Substitutions in a minibinder against a putative restriction endonuclease domain

The target is a putative restriction endonuclease domain-containing protein from Verrucomicrobiota, or possibly one domain of it: MSETYEEIVEGETYLRMPPGARHEVICTRLHELIAASLANIATTRLLPRRSVVQIASGTLVRPDLALVTVATGKVWLAAEIISSDDHRPDTVTKKQIYEELNIPRLWMIDPRYDNVEVYHGSQYGLMLKRILAGRETLTEQLLPTLQVTIAELFQA

The starting design is a 64-residue minibinder: GVEYRVIKDVEEGKRKAEELIKKAVAYFIDYVAPGNYVAFILMPDGTMYTFYVFKDHVEVKIER

The two are predicted to dock like this:
């Protein structure tokens, strides 16, 4: 069963296609690894995938993965698995939304090339810090036990 | 809400970041360029501070 869903960007509604099977396998693997890394961290919460997150007035997104503060619900990390609908001319890309927010951490996961782009928010906007593939590992300082081997994330 | 502040004295800005880090639940420091860094500081009440440290001033983003 597949369902479209809605996001709102600066007051405009965008219809998103439901994610495919491989997208959801990758999403589930990442959620399991992140949840395990939060076992002893009480102040950050992993949202259910595609929960509604308010980025700004009039902008509501539904990220594939989001880490928020428990006390206030403010997002500090998001991950997005790139899908075919991100390339349609009428689609505002998720990266553009997060660039305006200057989110502290953004991961762009690309199943077309089996890589992960890691962005850090800075005084100069989102900076691409790493493009990870193969046997390289994804880590995060605020998640000290997290290690994601990129090839294992994309494994069939 | 989001609030932005500017601290013209860079050493005062660094000291304020250090004081918040002592009380923080978690933080990271990302080095951007020589003399330039970002300190992200998560407080117990969920407030997030981001200190953008330049060579001659500091910009602070506060998210509550």
């Amino acid at each position: 069963m597949s369902e479209t869903y809605e996001e709102i960007v600066e007051g405009e509604t965008y219809l998103r296609m439901p994610p495919g099977a491989r997208h959801e396998v990758i999403c589930t693997r990442l959620h399991e690894l992140i949840a395990a890394s939060l076992a002893n961290i009480a102040t950050t919460r992993l949202l259910p995938r595609r929960s509604v997150v308010q980025i700004a007035s009039g902008t509501l997104v539904r990220p594939d993965l989001a880490l928020v503060t428990v006390a206030t619900g403010k997002v500090w990390l998001a991950a997005e698995i790139i899908s075919s609908d991100d390339h349609r001319p009428d689609t505002v890309t998720k990266k553009q939304i997060y660039e305006e927010l200057n989110i502290p951490r953004l991961w762009m996961i690309d199943p077309r090339y089996d890589n992960v782009e890691v962005y850090h928010g800075s005084q100069y906007g989102l900076m691409l810090k790493r493009i990870l593939a193969g046997r390289e590992t994804l880590t995060e300082q605020l998640l000290p036990t997290l290690q994601v081997t990129i090839a294992e994330l994309f494994q069939a | 809400g989001v609030e932005y502040r500017v601290i013209k004295d860079v050493e005062e800005g660094k000291r304020k970041a250090e004081e918040l880090i002592k009380k923080a639940v978690a933080y990271f420091i990302d080095y951007v360029a020589p003399g330039n860094y970002v300190a992200f500081i998560l407080m117990p009440d969920g407030t997030m501070y981001t200190f953008y440290v330049f060579k001659d001033h500091v910009e602070v983003k506060i998210e509550r």

The binder meets the site mainly through its beta strands. Binder Phe28, Phe40 and Met48 cover a largely nonpolar area around target Trp76, Pro104 and Leu142, while binder Asp30 pairs with target Arg105. Binder Val32, Asn36, Val38, Tyr52, Val53 and Phe54 gather around the target loop from Ser122 to Tyr124.

All structures and binding changes here come from a model's predictions, not from measurements. Each mutant is made from the best design so far, called the template.

Problem: Is F40R predicted to make this binder stickier to the target?

Solution: No, it is predicted to be far less sticky. Binder Phe40, on strand 3, rests against target Trp76, Pro104 and Leu142. Arginine finds no lasting partner and the binder docks differently, suggesting that a charge is a poor match for this hydrophobic patch.

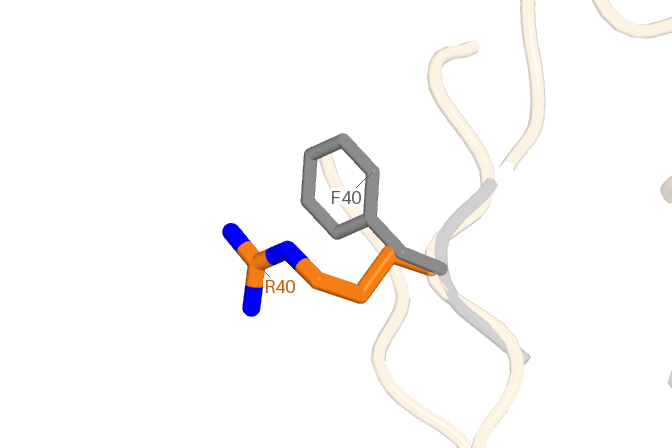
F40R, with the old side chain gray and the new one orange; target residues, blue in other close-ups, are too distant to draw. Throughout, dashed lines are the polar contacts of just the one model drawn; only those that persist from model to model count as bonds in the text.

Problem: Does T47H improve predicted binding?

Solution: No, it makes predicted binding much worse, and the binder shifts to another pose. Neither threonine nor histidine at this strand 4 position touches the target consistently, so the contacts do not explain the loss.

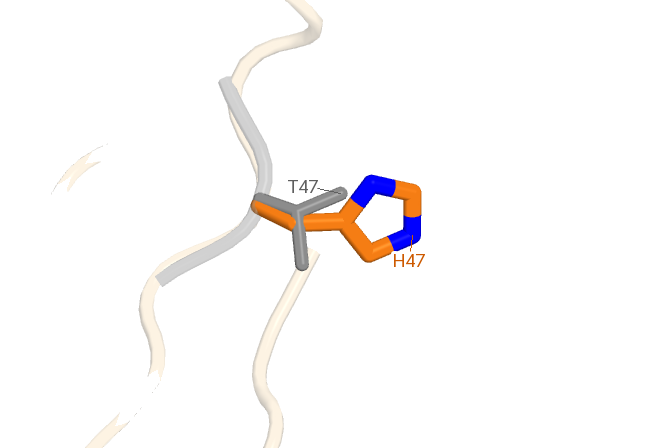
T47H, with no target residue near enough to draw.

Problem: Can the M48F mutant out-bind the template in the model?

Solution: No, the prediction falls far short. Binder Met48, on strand 4, lies against target Thr69, Lys74 and Trp76, whereas phenylalanine meets target Arg45 in a different pose. A rigid ring may not fit where flexible methionine does.

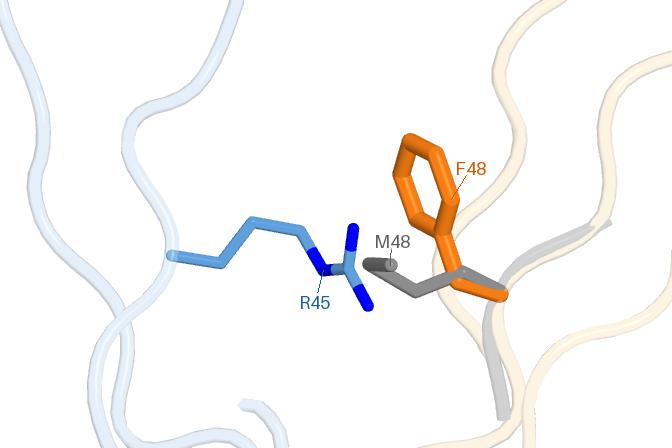
M48F beside target Arg45.

Problem: Does D30A weaken or strengthen modelled binding?

Solution: It weakens modelled binding greatly. Binder Asp30, on strand 2, forms a salt bridge with target Arg105 and a hydrogen bond to target His120. Alanine's methyl group can do neither, which may be why the model cannot place this mutant with confidence.

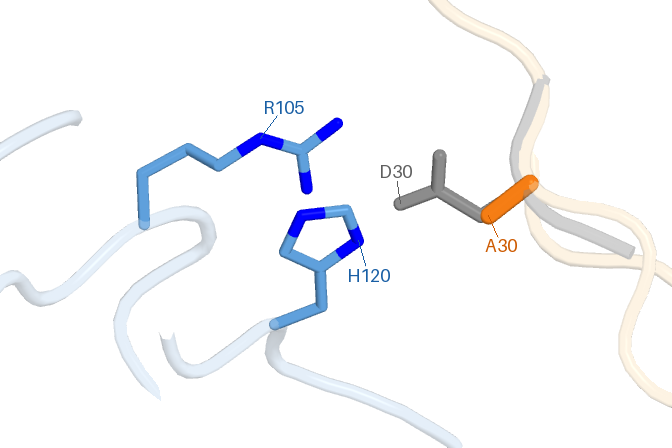
D30A laid onto the template's pose, with target Arg105 and His120.

Problem: Is Y52M expected to make the binder stickier?

Solution: No, it is expected to be much less sticky. Binder Tyr52, on strand 4, hydrogen-bonds to target Asn102 and leans on target Ser122 and Gln123. Methionine holds none of these contacts and the pose changes, plausibly because it lacks both the ring and the hydroxyl.

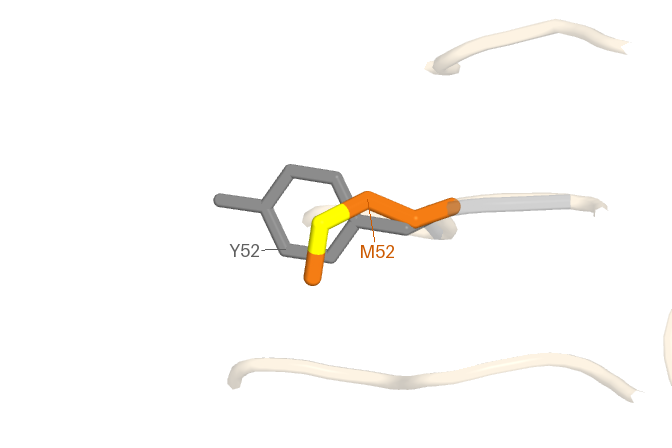
Y52M, with no target residue within drawing range.

Problem: Does V38N+F40I improve computed binding?

Solution: No, computed binding is far worse. On strand 3, binder Val38 touches target Ser122, but Asn38 has no regular partner in the altered pose. Binder Ile40 keeps only target Leu142 from the patch that phenylalanine covers. Added polarity or the missing ring could be responsible, and the two are not separated here.

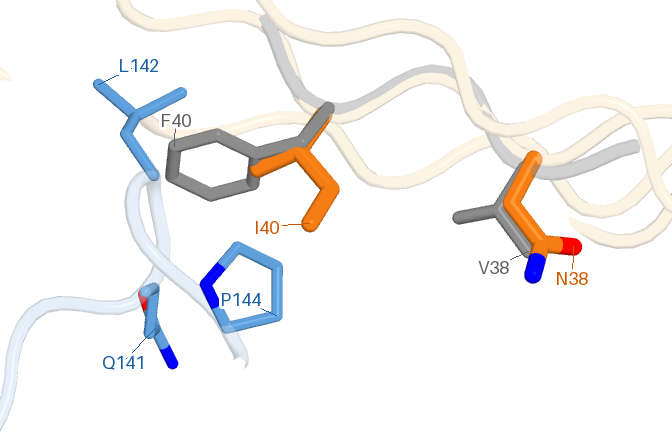
V38N+F40I with target Gln141, Leu142 and Pro144.

Problem: Can the Y52E mutant out-bind the template in the prediction?

Solution: No, it is predicted to fall short. The binder sits differently, and its Glu52 loses tyrosine's contacts with target Asn102, Ser122 and Gln123. The drop is less severe than with methionine, but both results suggest that a flexible chain cannot stand in for this ring.

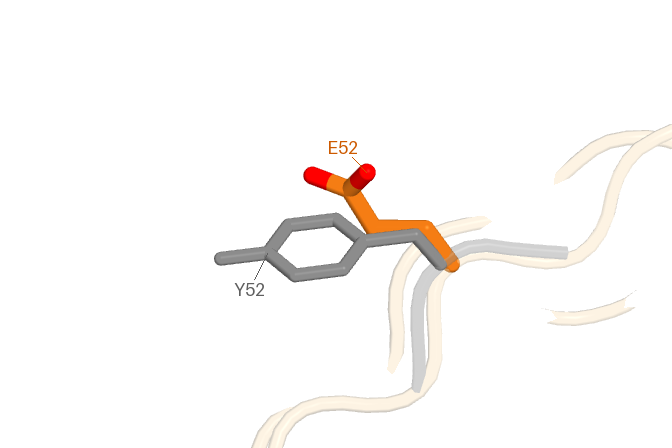
Y52E, with no target residue close enough to show.

Problem: Does V32D+F40I weaken or strengthen predicted binding?

Solution: It weakens predicted binding sharply. Binder Val32, on strand 2, nestles against target Tyr124 and Met127, largely nonpolar neighbours that probably suit a charge poorly. In the new pose, binder Asp32 has no stable contact and Ile40 again reaches only target Leu142. Either substitution could account for the loss.

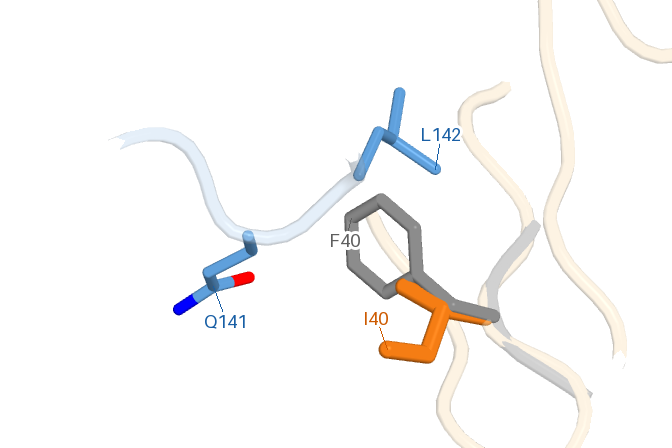
The F40I substitution of this pair, with target Gln141 and Leu142.

Problem: Does V32I+K61G make the modelled binder stickier?

Solution: No, it is modelled as far less sticky. Binder Ile32 keeps target Tyr124 but loses Met127. On strand 5, glycine removes the hydrogen bond from binder Lys61 to the backbone of target Leu101, and it may also loosen the strand. Elsewhere, binder Phe40 trades target Trp76 and Leu142 for Gly121. Neither substitution can be blamed alone.

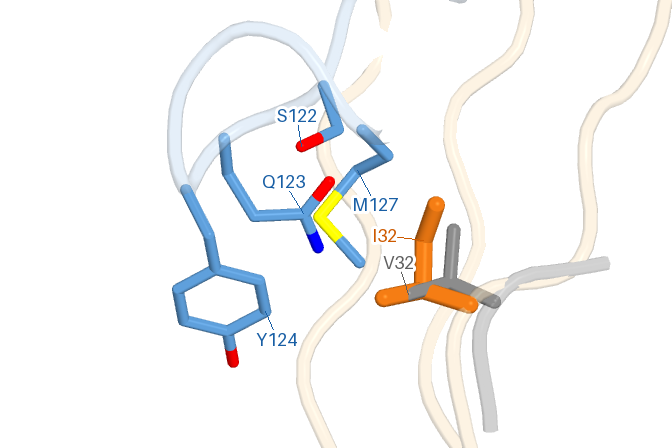
V32I with target Ser122, Gln123, Tyr124 and Met127.

Problem: Does V32A improve binding in the model?

Solution: No, it makes modelled binding much worse, and no reliable pose emerges. Alanine is nonpolar like the binder's Val32, but is probably too short to fill the space against target Tyr124 and Met127.

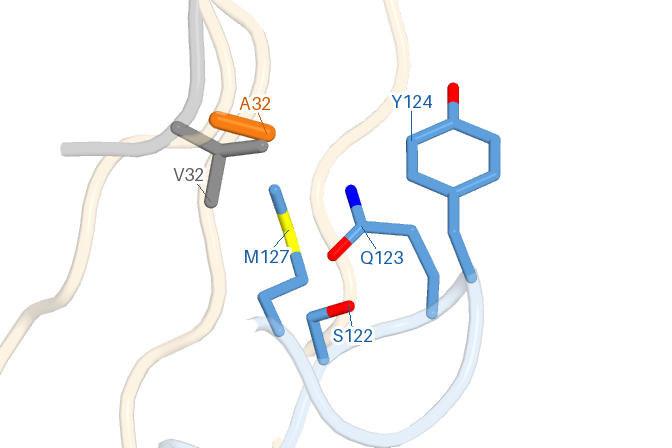
V32A with target Ser122, Gln123, Tyr124 and Met127.

Problem: Is the N36E mutant predicted to out-bind the template?

Solution: Yes, by a large predicted margin, and it becomes the template. Binder Asn36, on strand 3, hydrogen-bonds to target Tyr124. Glutamate keeps that bond and also packs against the tyrosine, while binder Val32 gains contact with target Gln123. The extra methylene probably lets the side chain lie along the ring while its tip accepts the hydrogen bond.

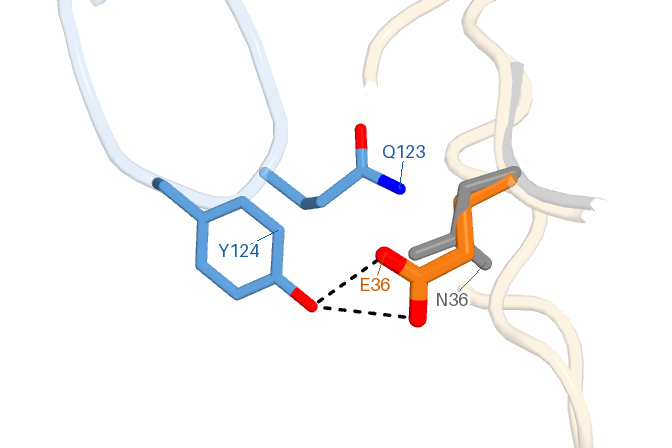
N36E with target Gln123 and Tyr124.

Problem: Does M48Y weaken or strengthen computed binding?

Solution: It weakens computed binding greatly. In the N36E template, binder Met48 touches target Thr69 and Lys74. Tyrosine settles on nothing, binder Phe40 loses target Leu142, and binder Lys61 loses its bond to target Leu101. As with phenylalanine, a ring seems too bulky or stiff here.

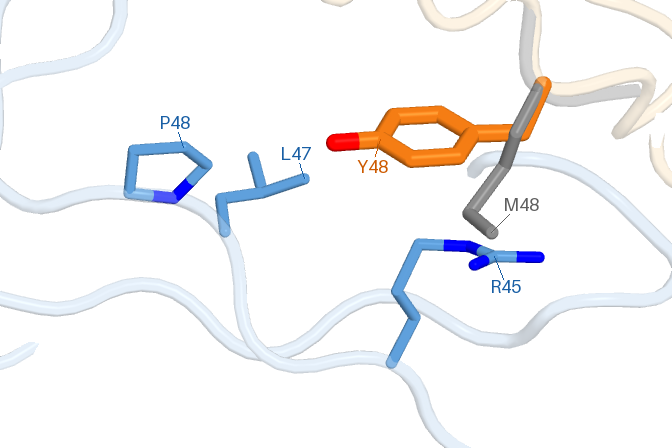
M48Y with target Arg45, Leu47 and Pro48.

Problem: Is F40W+V53Q predicted to make the binder stickier?

Solution: No, it is predicted to be about equally sticky, so the template stays. Binder Trp40 covers target Trp76, Pro104 and Leu142 as phenylalanine does, suggesting room for a larger aromatic group. Binder position 53, on strand 4, bonds to target Gln123 through its backbone, which glutamine can do as well as valine.

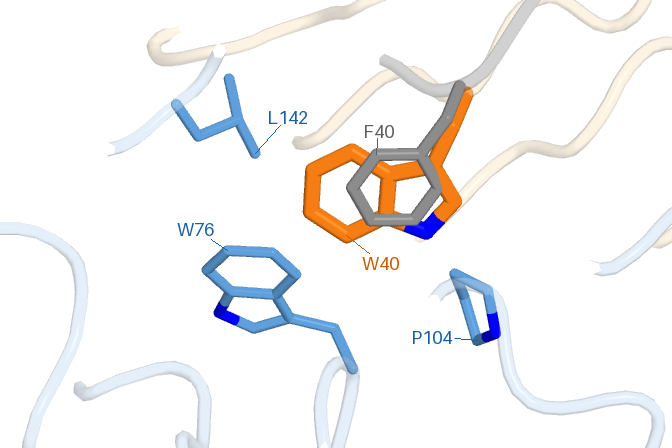
F40W with target Trp76, Pro104 and Leu142.

Problem: Does D30N+K61T improve predicted binding?

Solution: No, predicted binding is far worse, and the binder's placement is uncertain. Asparagine resembles binder Asp30 in shape but lacks the charge that pairs with target Arg105. Threonine is probably too short to replace binder Lys61 at the backbone of target Leu101. Either loss could matter.

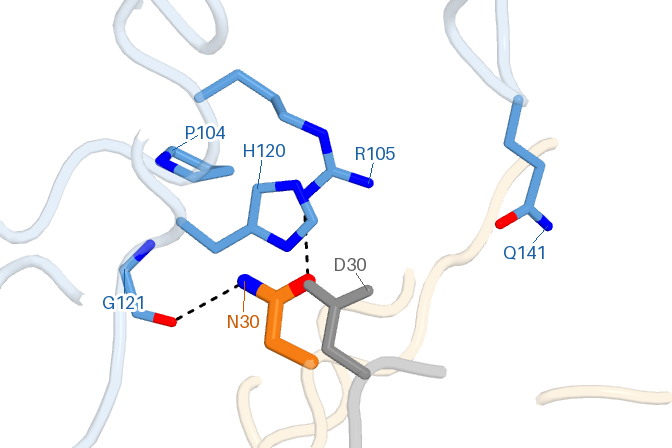
D30N with target Pro104, Arg105, His120, Gly121 and Gln141.

Problem: Can the E36T+F40I mutant out-bind the template in the model?

Solution: No, its modelled binding falls far short. The pose changes, binder Thr36 loses glutamate's hold on target Tyr124, and binder Ile40 retains only target Leu142. Both shorter side chains may lack reach. Every mutant carrying F40I fares badly, though none tests it alone.

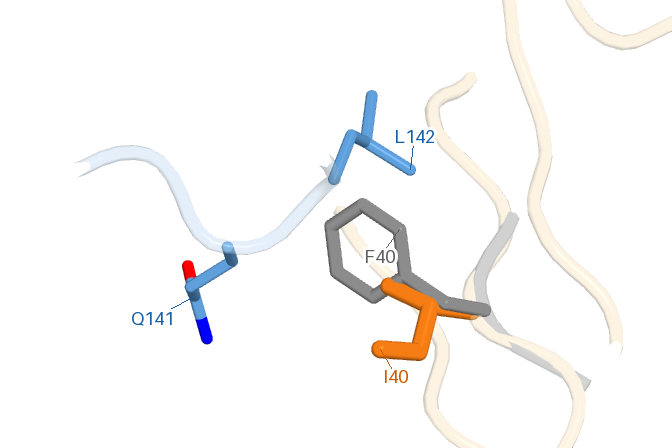
F40I in this mutant, beside target Gln141 and Leu142.

Problem: Does V32A+K61R weaken or strengthen expected binding?

Solution: It weakens expected binding sharply. Binder Ala32 touches target Tyr124 but gives up Gln123 and Met127. Binder Arg61 rests on target Asn102 instead of bonding to Leu101, and binder Phe40 loses target Trp76 and Leu142. New contacts along binder strand 2 apparently do not compensate. Since V32A alone is damaging in the starting design, arginine's share is unclear.

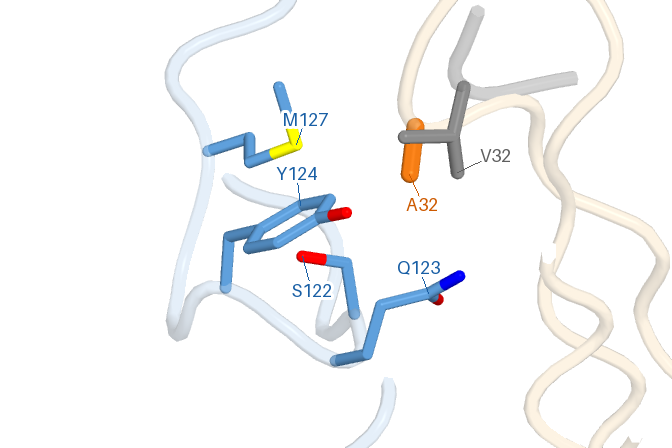
The V32A substitution of this pair, with target Ser122, Gln123, Tyr124 and Met127.

Problem: Does V32E make the binder stickier in the prediction?

Solution: No, it is predicted to be far less sticky. The binder docks differently, and its Glu32 keeps none of valine's contacts with target Gln123, Tyr124 and Met127. Binder positions 32 and 36 both face target Tyr124 in the template, yet glutamate suits only 36, perhaps because position 32 would bury its charge.

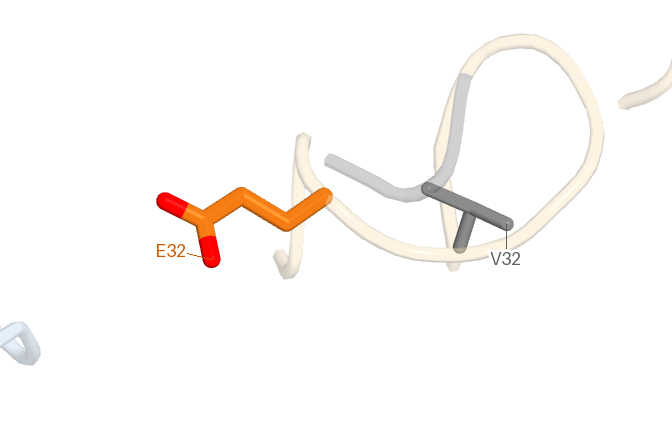
V32E, with no target residue near enough to appear.

Problem: Does F28D+D45M improve computed binding?

Solution: Yes, computed binding improves, and this mutant becomes the template. On strand 2, binder Phe28 lies against target Arg105, Gln141 and Leu142. Asp28 still touches Gln141 and Leu142 and forms a salt bridge with Arg105, despite the like charge of target Glu140 nearby. Binder Asp30 switches its salt bridge to target Lys129, while binder Phe40 exchanges target Trp76 for Arg105.

In a binder loop, Asp45 only grazes target Ala71 and Thr72, and Met45 only brushes Ala71. The new charge pairing is a plausible source of the gain, but neither substitution is tested alone.

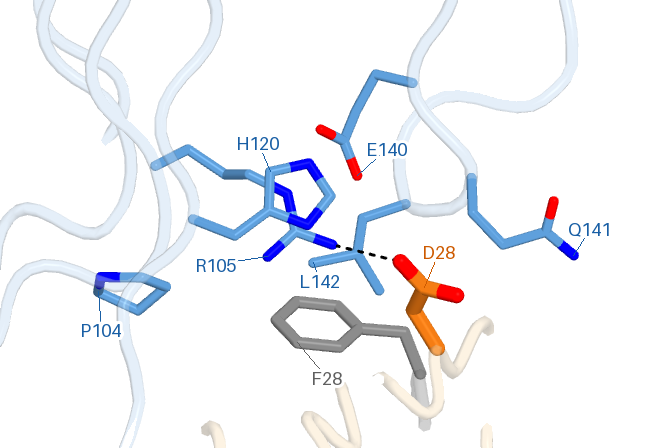
F28D with target Pro104, Arg105, His120, Glu140, Gln141 and Leu142.

The best design overall carries F28D+N36E+D45M. It is predicted to bind far better than the start, and its interface is modelled with confidence.

Its sequence is: GVEYRVIKDVEEGKRKAEELIKKAVAYDIDYVAPGEYVAFILMPMGTMYTFYVFKDHVEVKIER

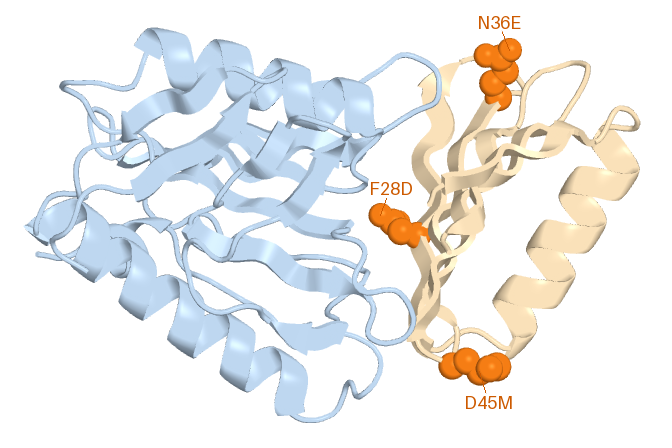
The final complex, with the target pale blue, the binder pale orange and the side chains that differ from the start as orange spheres.

The predictions favor a binder that fits closely around the target's Ser122 to Tyr124 loop. The clearest preference is glutamate at binder position 36, which both bonds to and packs against target Tyr124. Binder position 32 does best with valine, as mutants with smaller, larger or acidic residues there all lose ground, some alongside a second substitution. Binder position 52 favors tyrosine over methionine or glutamate.

At the target's hydrophobic patch, the predictions favor an aromatic residue at binder position 40 and flexible methionine at 48. Beside it, the best design pairs binder Asp28 and Asp30 with target Arg105 and Lys129. Binder Lys61, which reaches the target backbone at Leu101, also looks worth keeping, though it is only changed in pairs. The predictions argue against burying a charge at binder positions 32 or 40, putting a ring at 48, removing the acid at 30, and placing histidine at 47.